# A nanobody against ribosomal protein bS18-alanine N-acetyltransferase

A helical methionine marks this site on the target, ribosomal protein bS18-alanine N-acetyltransferase from Oscillospiraceae, and all three CDRs of the starting nanobody reach it. Structures and binding effects here are computed, not measured, and may be mistaken.

Target sequence: MNKKITVIPMERRHIKEVAQLEALCFSKPWSEQGLLSELVNGTAHFFVAQNEGETIGYIGMHIVCDEAYIANLAVHPGHRKKGVGRTLLHMAQGFALGMGAKFLSLEVRQSNQPAISLYRSEGFKTAGRRKGFYTQPKEDALILTLLFD

Starting nanobody: EVQLVESGGGLVQPGGSLRLSCAASGVTAEIIMMGWFRQAPGKGREFVATHFELGGLSRTNYADSVKGRFTISRDNAGNSVYLQMNSLRAEDTAVYYCLFFLYDPSDDSRFSFYWGQGTQVTVSS

Predicted complex (target, then binder):
Amino acid sequence: MNKKITVIPMERRHIKEVAQLEALCFSKPWSEQGLLSELVNGTAHFFVAQNEGETIGYIGMHIVCDEAYIANLAVHPGHRKKGVGRTLLHMAQGFALGMGAKFLSLEVRQSNQPAISLYRSEGFKTAGRRKGFYTQPKEDALILTLLFD
Amino acid sequence: EVQLVESGGGLVQPGGSLRLSCAASGVTAEIIMMGWFRQAPGKGREFVATHFELGGLSRTNYADSVKGRFTISRDNAGNSVYLQMNSLRAEDTAVYYCLFFLYDPSDDSRFSFYWGQGTQVTVSS
């Protein structure tokens, strides 16, 4: 018995914990209201990772027609390097494929090597770059895309 | 080991009906999605219908081209999935594949796709 990671759909009851996770992980965290807005958005699909009932990560994506985009992926700093990010990413891949998506794509800070390494280990490849996409600090984004075959 | 066996394909006239079945054996993990994809000659694999079930969320999705004509369903045990295809058209001609997506929290891989071998559906007069 060990590091069990359970992945379930995000619900209203998870919003406070996810907002706290956002504040730990990002300089411009989504608010509780912003997260709630995403839950009622018909194209949004959000999942939480839990360990013994505690929310330790989440992933959000949008699916429109046959296109899927990861909006956010966050892992609690105290639970990093335990496979949580990969588990969430696998769920997103499977869900996107099962919803009829042809690909799953995302933007990531070009300096975020840990995230880039994770995405590449899962078969994502560089599809482009968006100059000056991020602020605080200003930074280019890499566009990473996984094609479903 | 998980194995998927499809059946129910065949030759049918336009306007006809077919019922596809896919039975899974060797399943020891939670089945969180099951569904059908199809591939016509010279084309990529196309989403047809899926049923997703996880954590109390239940969602059924259909491709626009089959909505209202096709119905996905499952048996009570949840290890078989079906596709009822009504009002068939020539454009529905394809090899149909079933797909299961499993979640096993005790496995390092955790999530796995399983595809069937495919069953041919031909709609021709």
């Amino acid at each position: 018995m060990n590091k069990k990671i359970t992945v379930i759909p995000m619900e209203r009851r998870h919003i406070k914990e996810v907002a706290q996770l956002e504040a730990l992980c990002f300089s411009k965290p989504w608010s509780e209201q912003g997260l709630l807005s995403e839950l009622v958005n018909g194209t949004a699909h959000f999942f939480v990772a839990q360990n013994e009932g505690e929310t330790i990560g989440y992933i959000g994506m949008h699916i429109v027609c046959d296109e899927a985009y990861i909006a956010n992926l966050a892992v609690h700093p105290g639970h990093r390097k335990k496979g949580v990010g990969r588990t969430l990413l696998h769920m997103a891949q499977g869900f996107a494929l099962g919803m009829g998506a042809k690909f799953l794509s995302l933007e990531v800070r070009q300096s975020n090597q840990p995230a880039i390494s994770l995405y590449r280990s899962e078969g994502f490849k560089t599809a482009g770059r968006r100059k000056g996409f991020y602020t605080q600090p200003k930074e280019d984004a890499l566009i990473l895309t996984l094609l479903f075959d | 080991e998980v194995q998927l066996v499809e059946s129910g394909g065949g030759l049918v006239q336009p306007g006809g009906s077919l019922r596809l079945s896919c039975a899974a054996s060797g399943v020891t993990a939670e089945i969180i999605m099951m569904g059908w994809f199809r591939q016509a000659p010279g084309k990529g694999r196309e989403f047809v219908a899926t049923h997703f079930e996880l954590g109390g969320l239940s969602r059924t999705n259909y491709a626009d081209s089959v909505k209202g004509r096709f119905t996905i369903s499952r048996d009570n045990a949840g290890n078989s999935v079906y596709l009822q295809m009504n009002s068939l058209r020539a454009e529905d001609t394809a090899v149909y594949y079933c797909l299961f997506f499993l979640y096993d929290p005790s496995d390092d891989s955790r999530f796995s796709f399983y595809w069937g071998q495919g069953t041919q559906v031909t709609v021709s007069s």

Numbering is sequential along each chain, not an antibody scheme. Every edit is in the nanobody, and each variant is built on and compared with the template, the best design so far.

## p.Met33Gln and p.Phe101Met

Met33 in CDR1 rests on target Gly98, and Phe101 in CDR3 covers target Met91 and Gly94. Together the edits are expected to reduce affinity greatly. The variant has no reliable modelled pose. Added polarity or the missing ring may spoil the fit against the helix, but the effects cannot be separated.

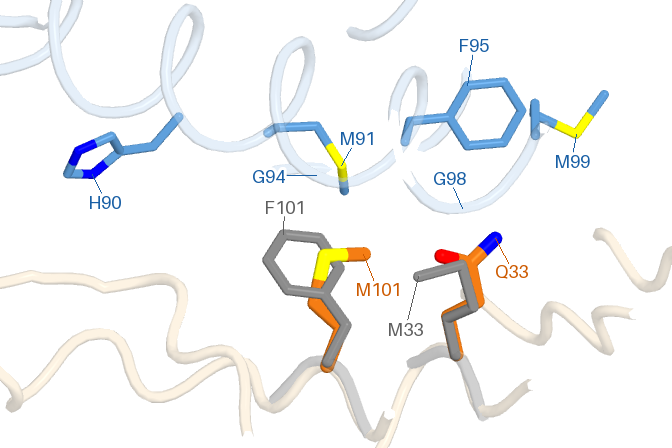
The p.Met33Gln and p.Phe101Met variant is overlaid on the earlier pose near target Met91, Gly94 and Gly98, with old side chains gray, new ones orange and target residues blue. These views use one predicted model apiece and draw its polar contacts as dashes; the text counts only contacts that most of the models share.

## p.Asp108Trp

Asp108 in CDR3 has no consistent target contact in this template. The edit is predicted to be harmless. Tryptophan finds no lasting partner either, and aspartate stays.

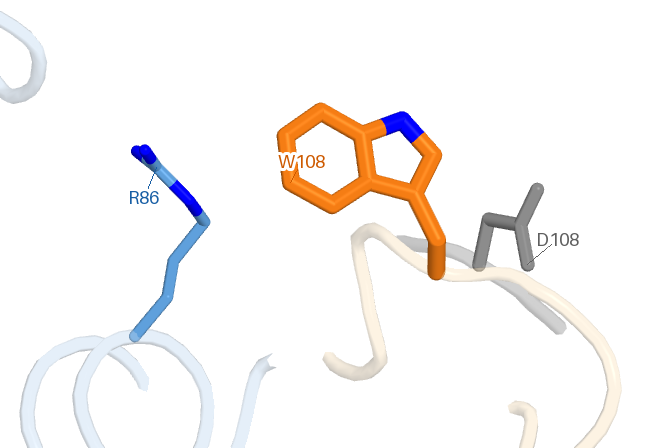
The p.Asp108Trp edit appears with target Arg86.

## p.Ser109Gly

Ser109 in CDR3 only grazes target His90. Glycine is expected to enhance affinity and joins the template. Its backbone hydrogen-bonds to target Thr87, perhaps because glycine lets the loop turn more freely. Nanobody Pro105 also meets target Lys4, while nanobody Arg59 loses its bond to target His45.

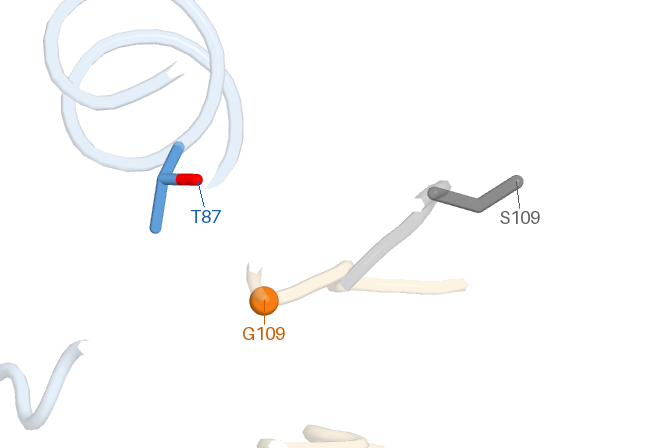
The p.Ser109Gly edit appears with target Thr87, the old binder overlaid on the new pose.

## p.Ser106Leu

Ser106 in CDR3 brushes target Asn2 and Lys3. Leucine is expected neither to help nor to hurt, and is not kept. It leans on target Lys4, and nanobody Pro105 gains a backbone bond to target Ile5, apparently without net benefit.

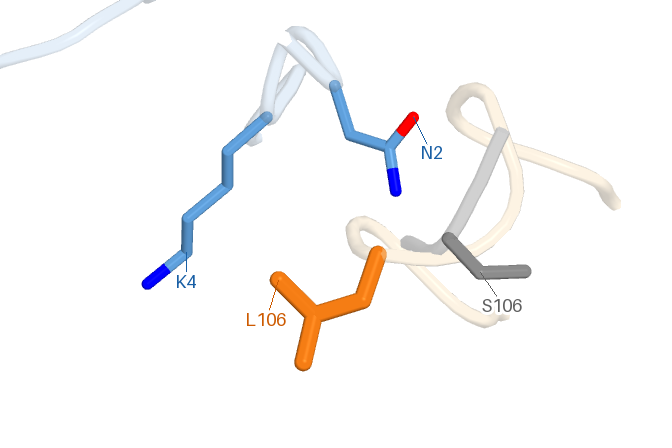
The p.Ser106Leu edit appears with target Asn2 and Lys4.

## p.Leu57Ile

Leu57 in CDR2 lies against target Pro9. The swap is predicted to be harmless. Isoleucine touches target Pro9 and Glu11, but nanobody Leu54 leaves target Phe47 and Met91, and the Gly109 bond disappears. Gains and losses may cancel, and leucine remains.

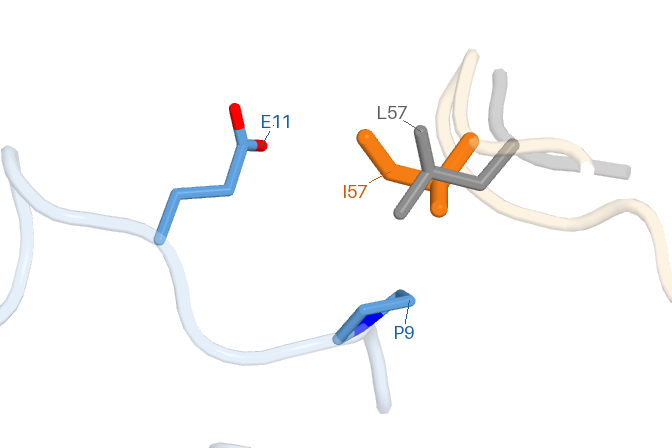
The p.Leu57Ile edit appears with target Pro9 and Glu11.

## p.Ser112Glu

Ser112 in CDR3 makes no persistent contact with the target. Glutamate is expected to help and is carried forward. It has no steady partner either, so the effect may be indirect: nanobody Tyr103 now rests on target Val7 and bonds to its backbone, although some packing elsewhere is lost.

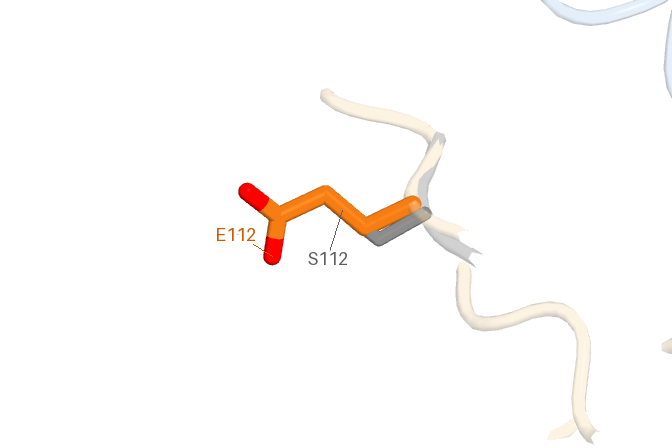
The p.Ser112Glu edit appears with no target residue close enough to draw.

## p.Phe111Asp

Phe111 in CDR3 nestles among target Val7, Thr87, His90 and Met91. Aspartate is expected to reduce affinity, so the template stands. The new side chain holds none of these contacts, and backbone bonds from the loop to target Lys3 and Ile5 vanish. A small, charged group probably suits this largely nonpolar patch poorly.

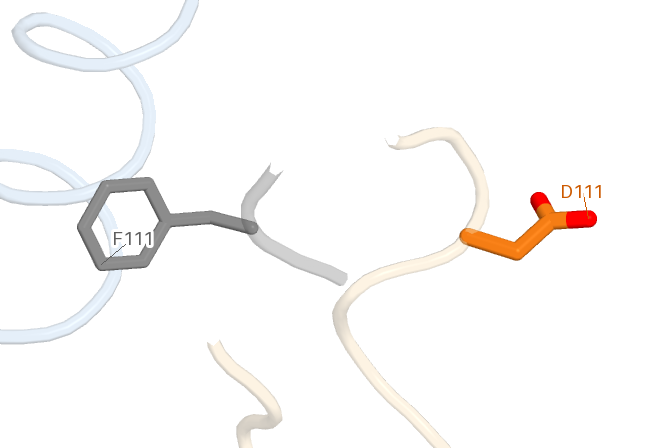
The p.Phe111Asp edit appears with the old binder overlaid on the new pose and no target residue close enough to draw.

## p.Asp108Asn

In the current template, Asp108 touches target Asn2 and hydrogen-bonds to target Lys3 and Thr87. The edit is predicted to be helpful and enters the template. Asparagine keeps those contacts and adds a hydrogen bond to target Asn2, plausibly because its amide can donate as well as accept.

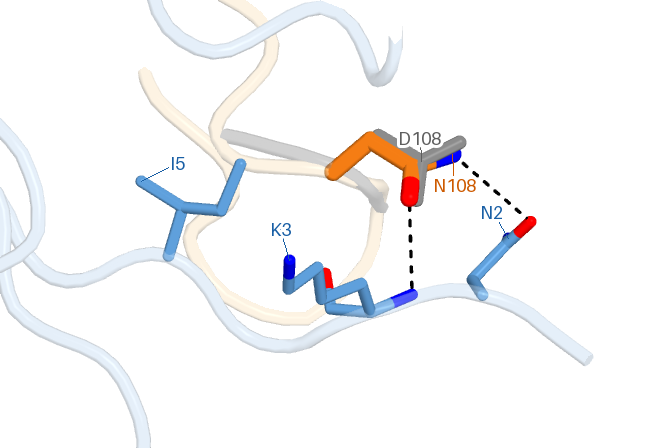
The p.Asp108Asn edit appears with target Asn2, Lys3 and Ile5.

## p.Asp107His

Asp107 in CDR3 hydrogen-bonds to target Asn2. Histidine is expected to hurt and is dropped. It only skims that residue, and nanobody Asn108 loses its bond there too, suggesting that the ring disturbs a small polar network.

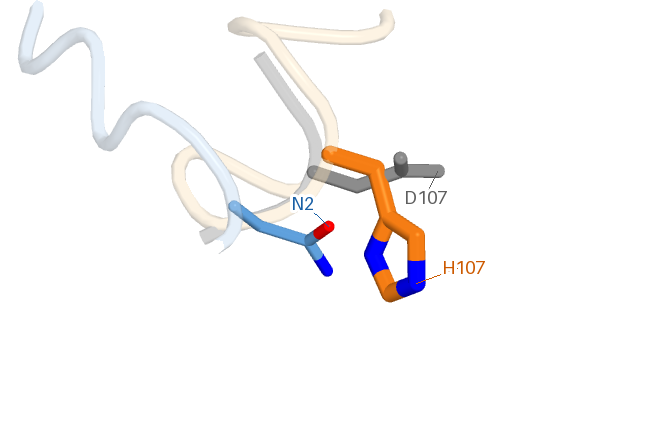
The p.Asp107His edit appears with target Asn2.

## p.Ser106Asp

Ser106 now lightly touches target Asn2, Lys3 and Lys4. Aspartate is expected to leave affinity about unchanged, and serine stays. A salt bridge forms with target Lys4, but such pairs often gain little when water competes for both charges.

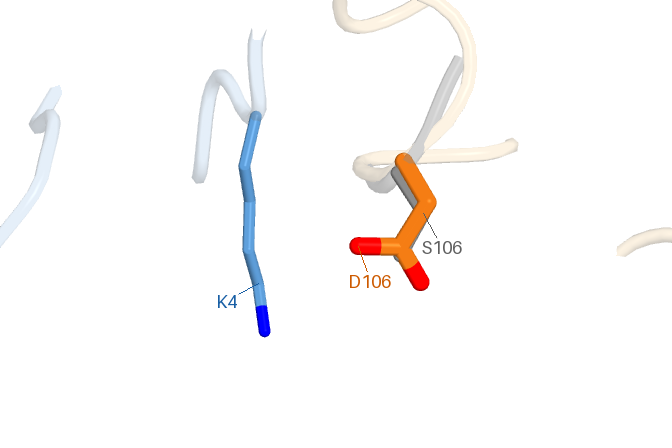
The p.Ser106Asp edit appears with target Lys4.

## p.Phe111Ile

Phe111 bridges target Val7 on a strand and Thr87, His90 and Met91 on the helix. Isoleucine is predicted to be very harmful and is not adopted. It retains only target His90 and Met91, so hydrophobicity seems insufficient without the ring's reach.

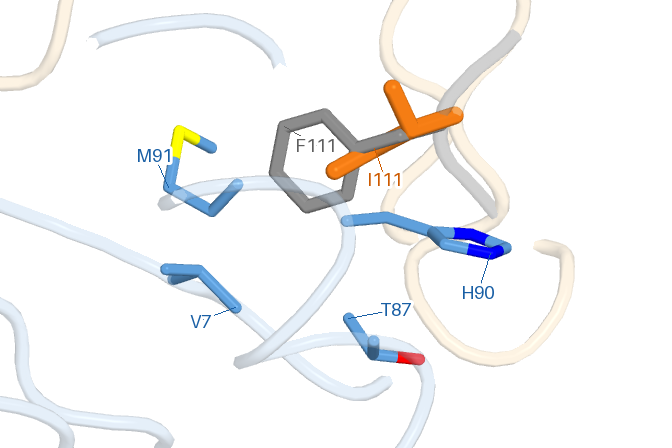
The p.Phe111Ile edit appears with target Val7, Thr87, His90 and Met91.

## p.Tyr103Arg and p.Asn108Leu

In CDR3, Tyr103 bonds to the backbone of target Ile5 and Val7 and lies against the latter, while Asn108 bonds to target Asn2, Lys3 and Thr87. The pair is expected to hurt badly and is discarded. Arginine keeps only the bond to target Ile5, and leucine just brushes target Lys3. The loop's hold on the target's N-terminal stretch probably loosens, through either edit or both.

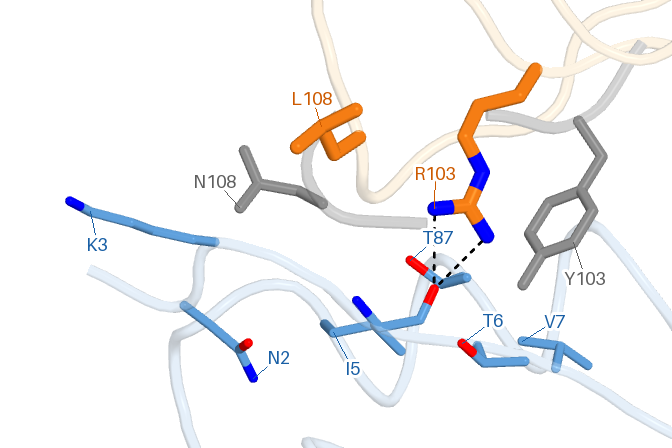
The p.Tyr103Arg and p.Asn108Leu edits appear with target Asn2, Lys3, Ile5, Val7 and Thr87.

## p.Leu54Ile and p.Phe111Val

Leu54 in CDR2 contacts target Val7, Phe47 and Met91, while Phe111 covers target Val7, Thr87, His90 and Met91. A large reduction in affinity is expected, so neither edit is kept. Isoleucine trades target Val7 for Pro9, and valine reaches only target His90. Losing the ring is the likelier cause, given the other variants at 111, though p.Leu54Ile is untested alone.

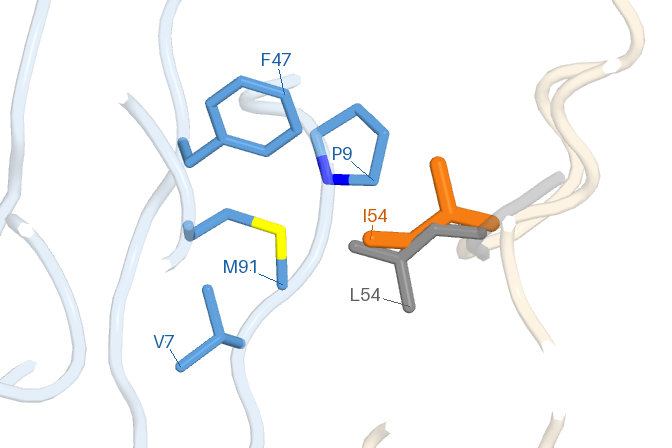
The p.Leu54Ile edit appears with target Val7, Pro9, Phe47 and Met91.

## p.Asn108Phe

Asn108 hydrogen-bonds to target Asn2, Lys3 and Thr87. Phenylalanine is predicted to be harmless, and asparagine remains. The backbone bonds to target Lys3 and Thr87 survive, and the ring settles against target Lys3, Ile5 and Lys82. That packing may offset the lost side-chain hydrogen bonds.

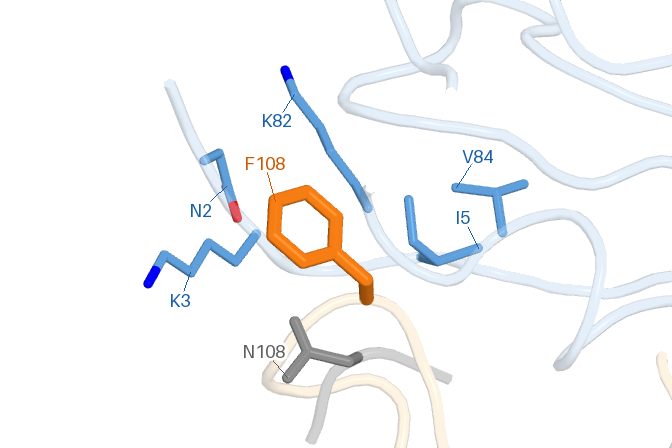
The p.Asn108Phe edit appears with target Asn2, Lys3, Ile5, Lys82 and Val84.

## p.Phe111Gly

Phe111 fills the space between target Val7, Thr87, His90 and Met91. Glycine is expected to reduce affinity sharply, and the template is unchanged. Only a faint contact with target His90 remains. Nanobody Ile32 and Tyr103 now touch target Met91 but apparently cannot replace the ring.

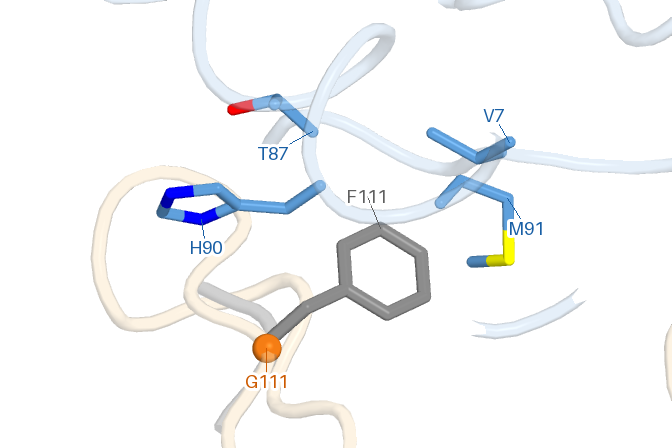
The p.Phe111Gly edit appears with target Val7, Thr87, His90 and Met91.

## p.Ile32Val and p.Ser58Val

Neither Ile32 in CDR1 nor Ser58 in CDR2 touches the target consistently in this template. Together the edits are expected to enhance affinity, and both are kept. The valines make no steady contact either, and nanobody Leu54 loses target Val7. The contacts do not explain the gain, and neither edit can be credited alone.

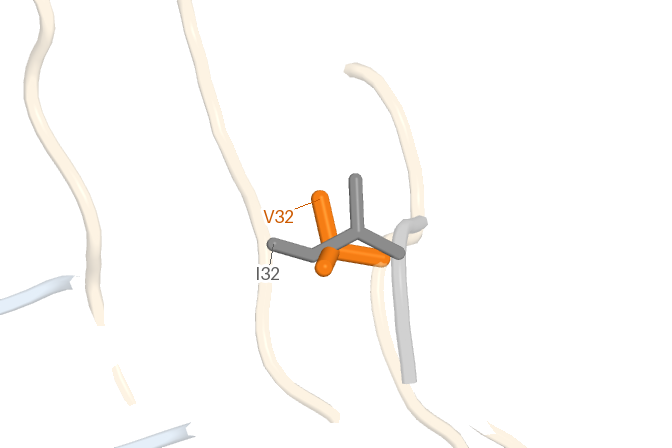
The p.Ile32Val edit appears with no target residue close enough to draw.

## The resulting design

The best design carries p.Ile32Val, p.Ser58Val, p.Asn108 in place of Asp108, p.Ser109Gly and p.Ser112Glu. It has a confidently modelled interface and is expected to bind far better than the start.

Final nanobody: EVQLVESGGGLVQPGGSLRLSCAASGVTAEIVMMGWFRQAPGKGREFVATHFELGGLVRTNYADSVKGRFTISRDNAGNSVYLQMNSLRAEDTAVYYCLFFLYDPSDNGRFEFYWGQGTQVTVSS

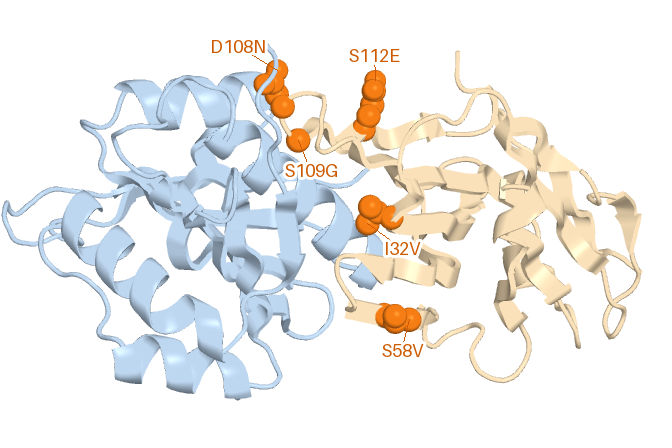
The whole final complex shows the target in pale blue, the nanobody in pale orange and side chains that differ from the start as orange spheres.

## What the target wants

The predictions favor broad nonpolar cover of the target helix from Thr87 to Met99. The clearest preference is for phenylalanine at nanobody position 111, spanning helix and strand. Nanobody Met33, Phe52, Phe101 and Phe113 extend the cover along the helix, while Leu54 and Leu57 meet target Phe47. Of these, only position 57 is tested alone, and it tolerates isoleucine.

Near the target's N terminus, the predictions favor a hydrogen-bonding CDR3 with Tyr103, Asp107 and Asn108, followed by Gly109. Phenylalanine does about as well at 108 with the backbone bonds intact, and extra contacts from position 106 bring no clear gain. Nanobody Glu112 and the Val32 and Val58 pair are favored without steady contacts of their own.

The changes to avoid, on these predictions, are smaller or charged residues at 111, histidine at 107, and the combinations of Gln33 with Met101 and Arg103 with Leu108.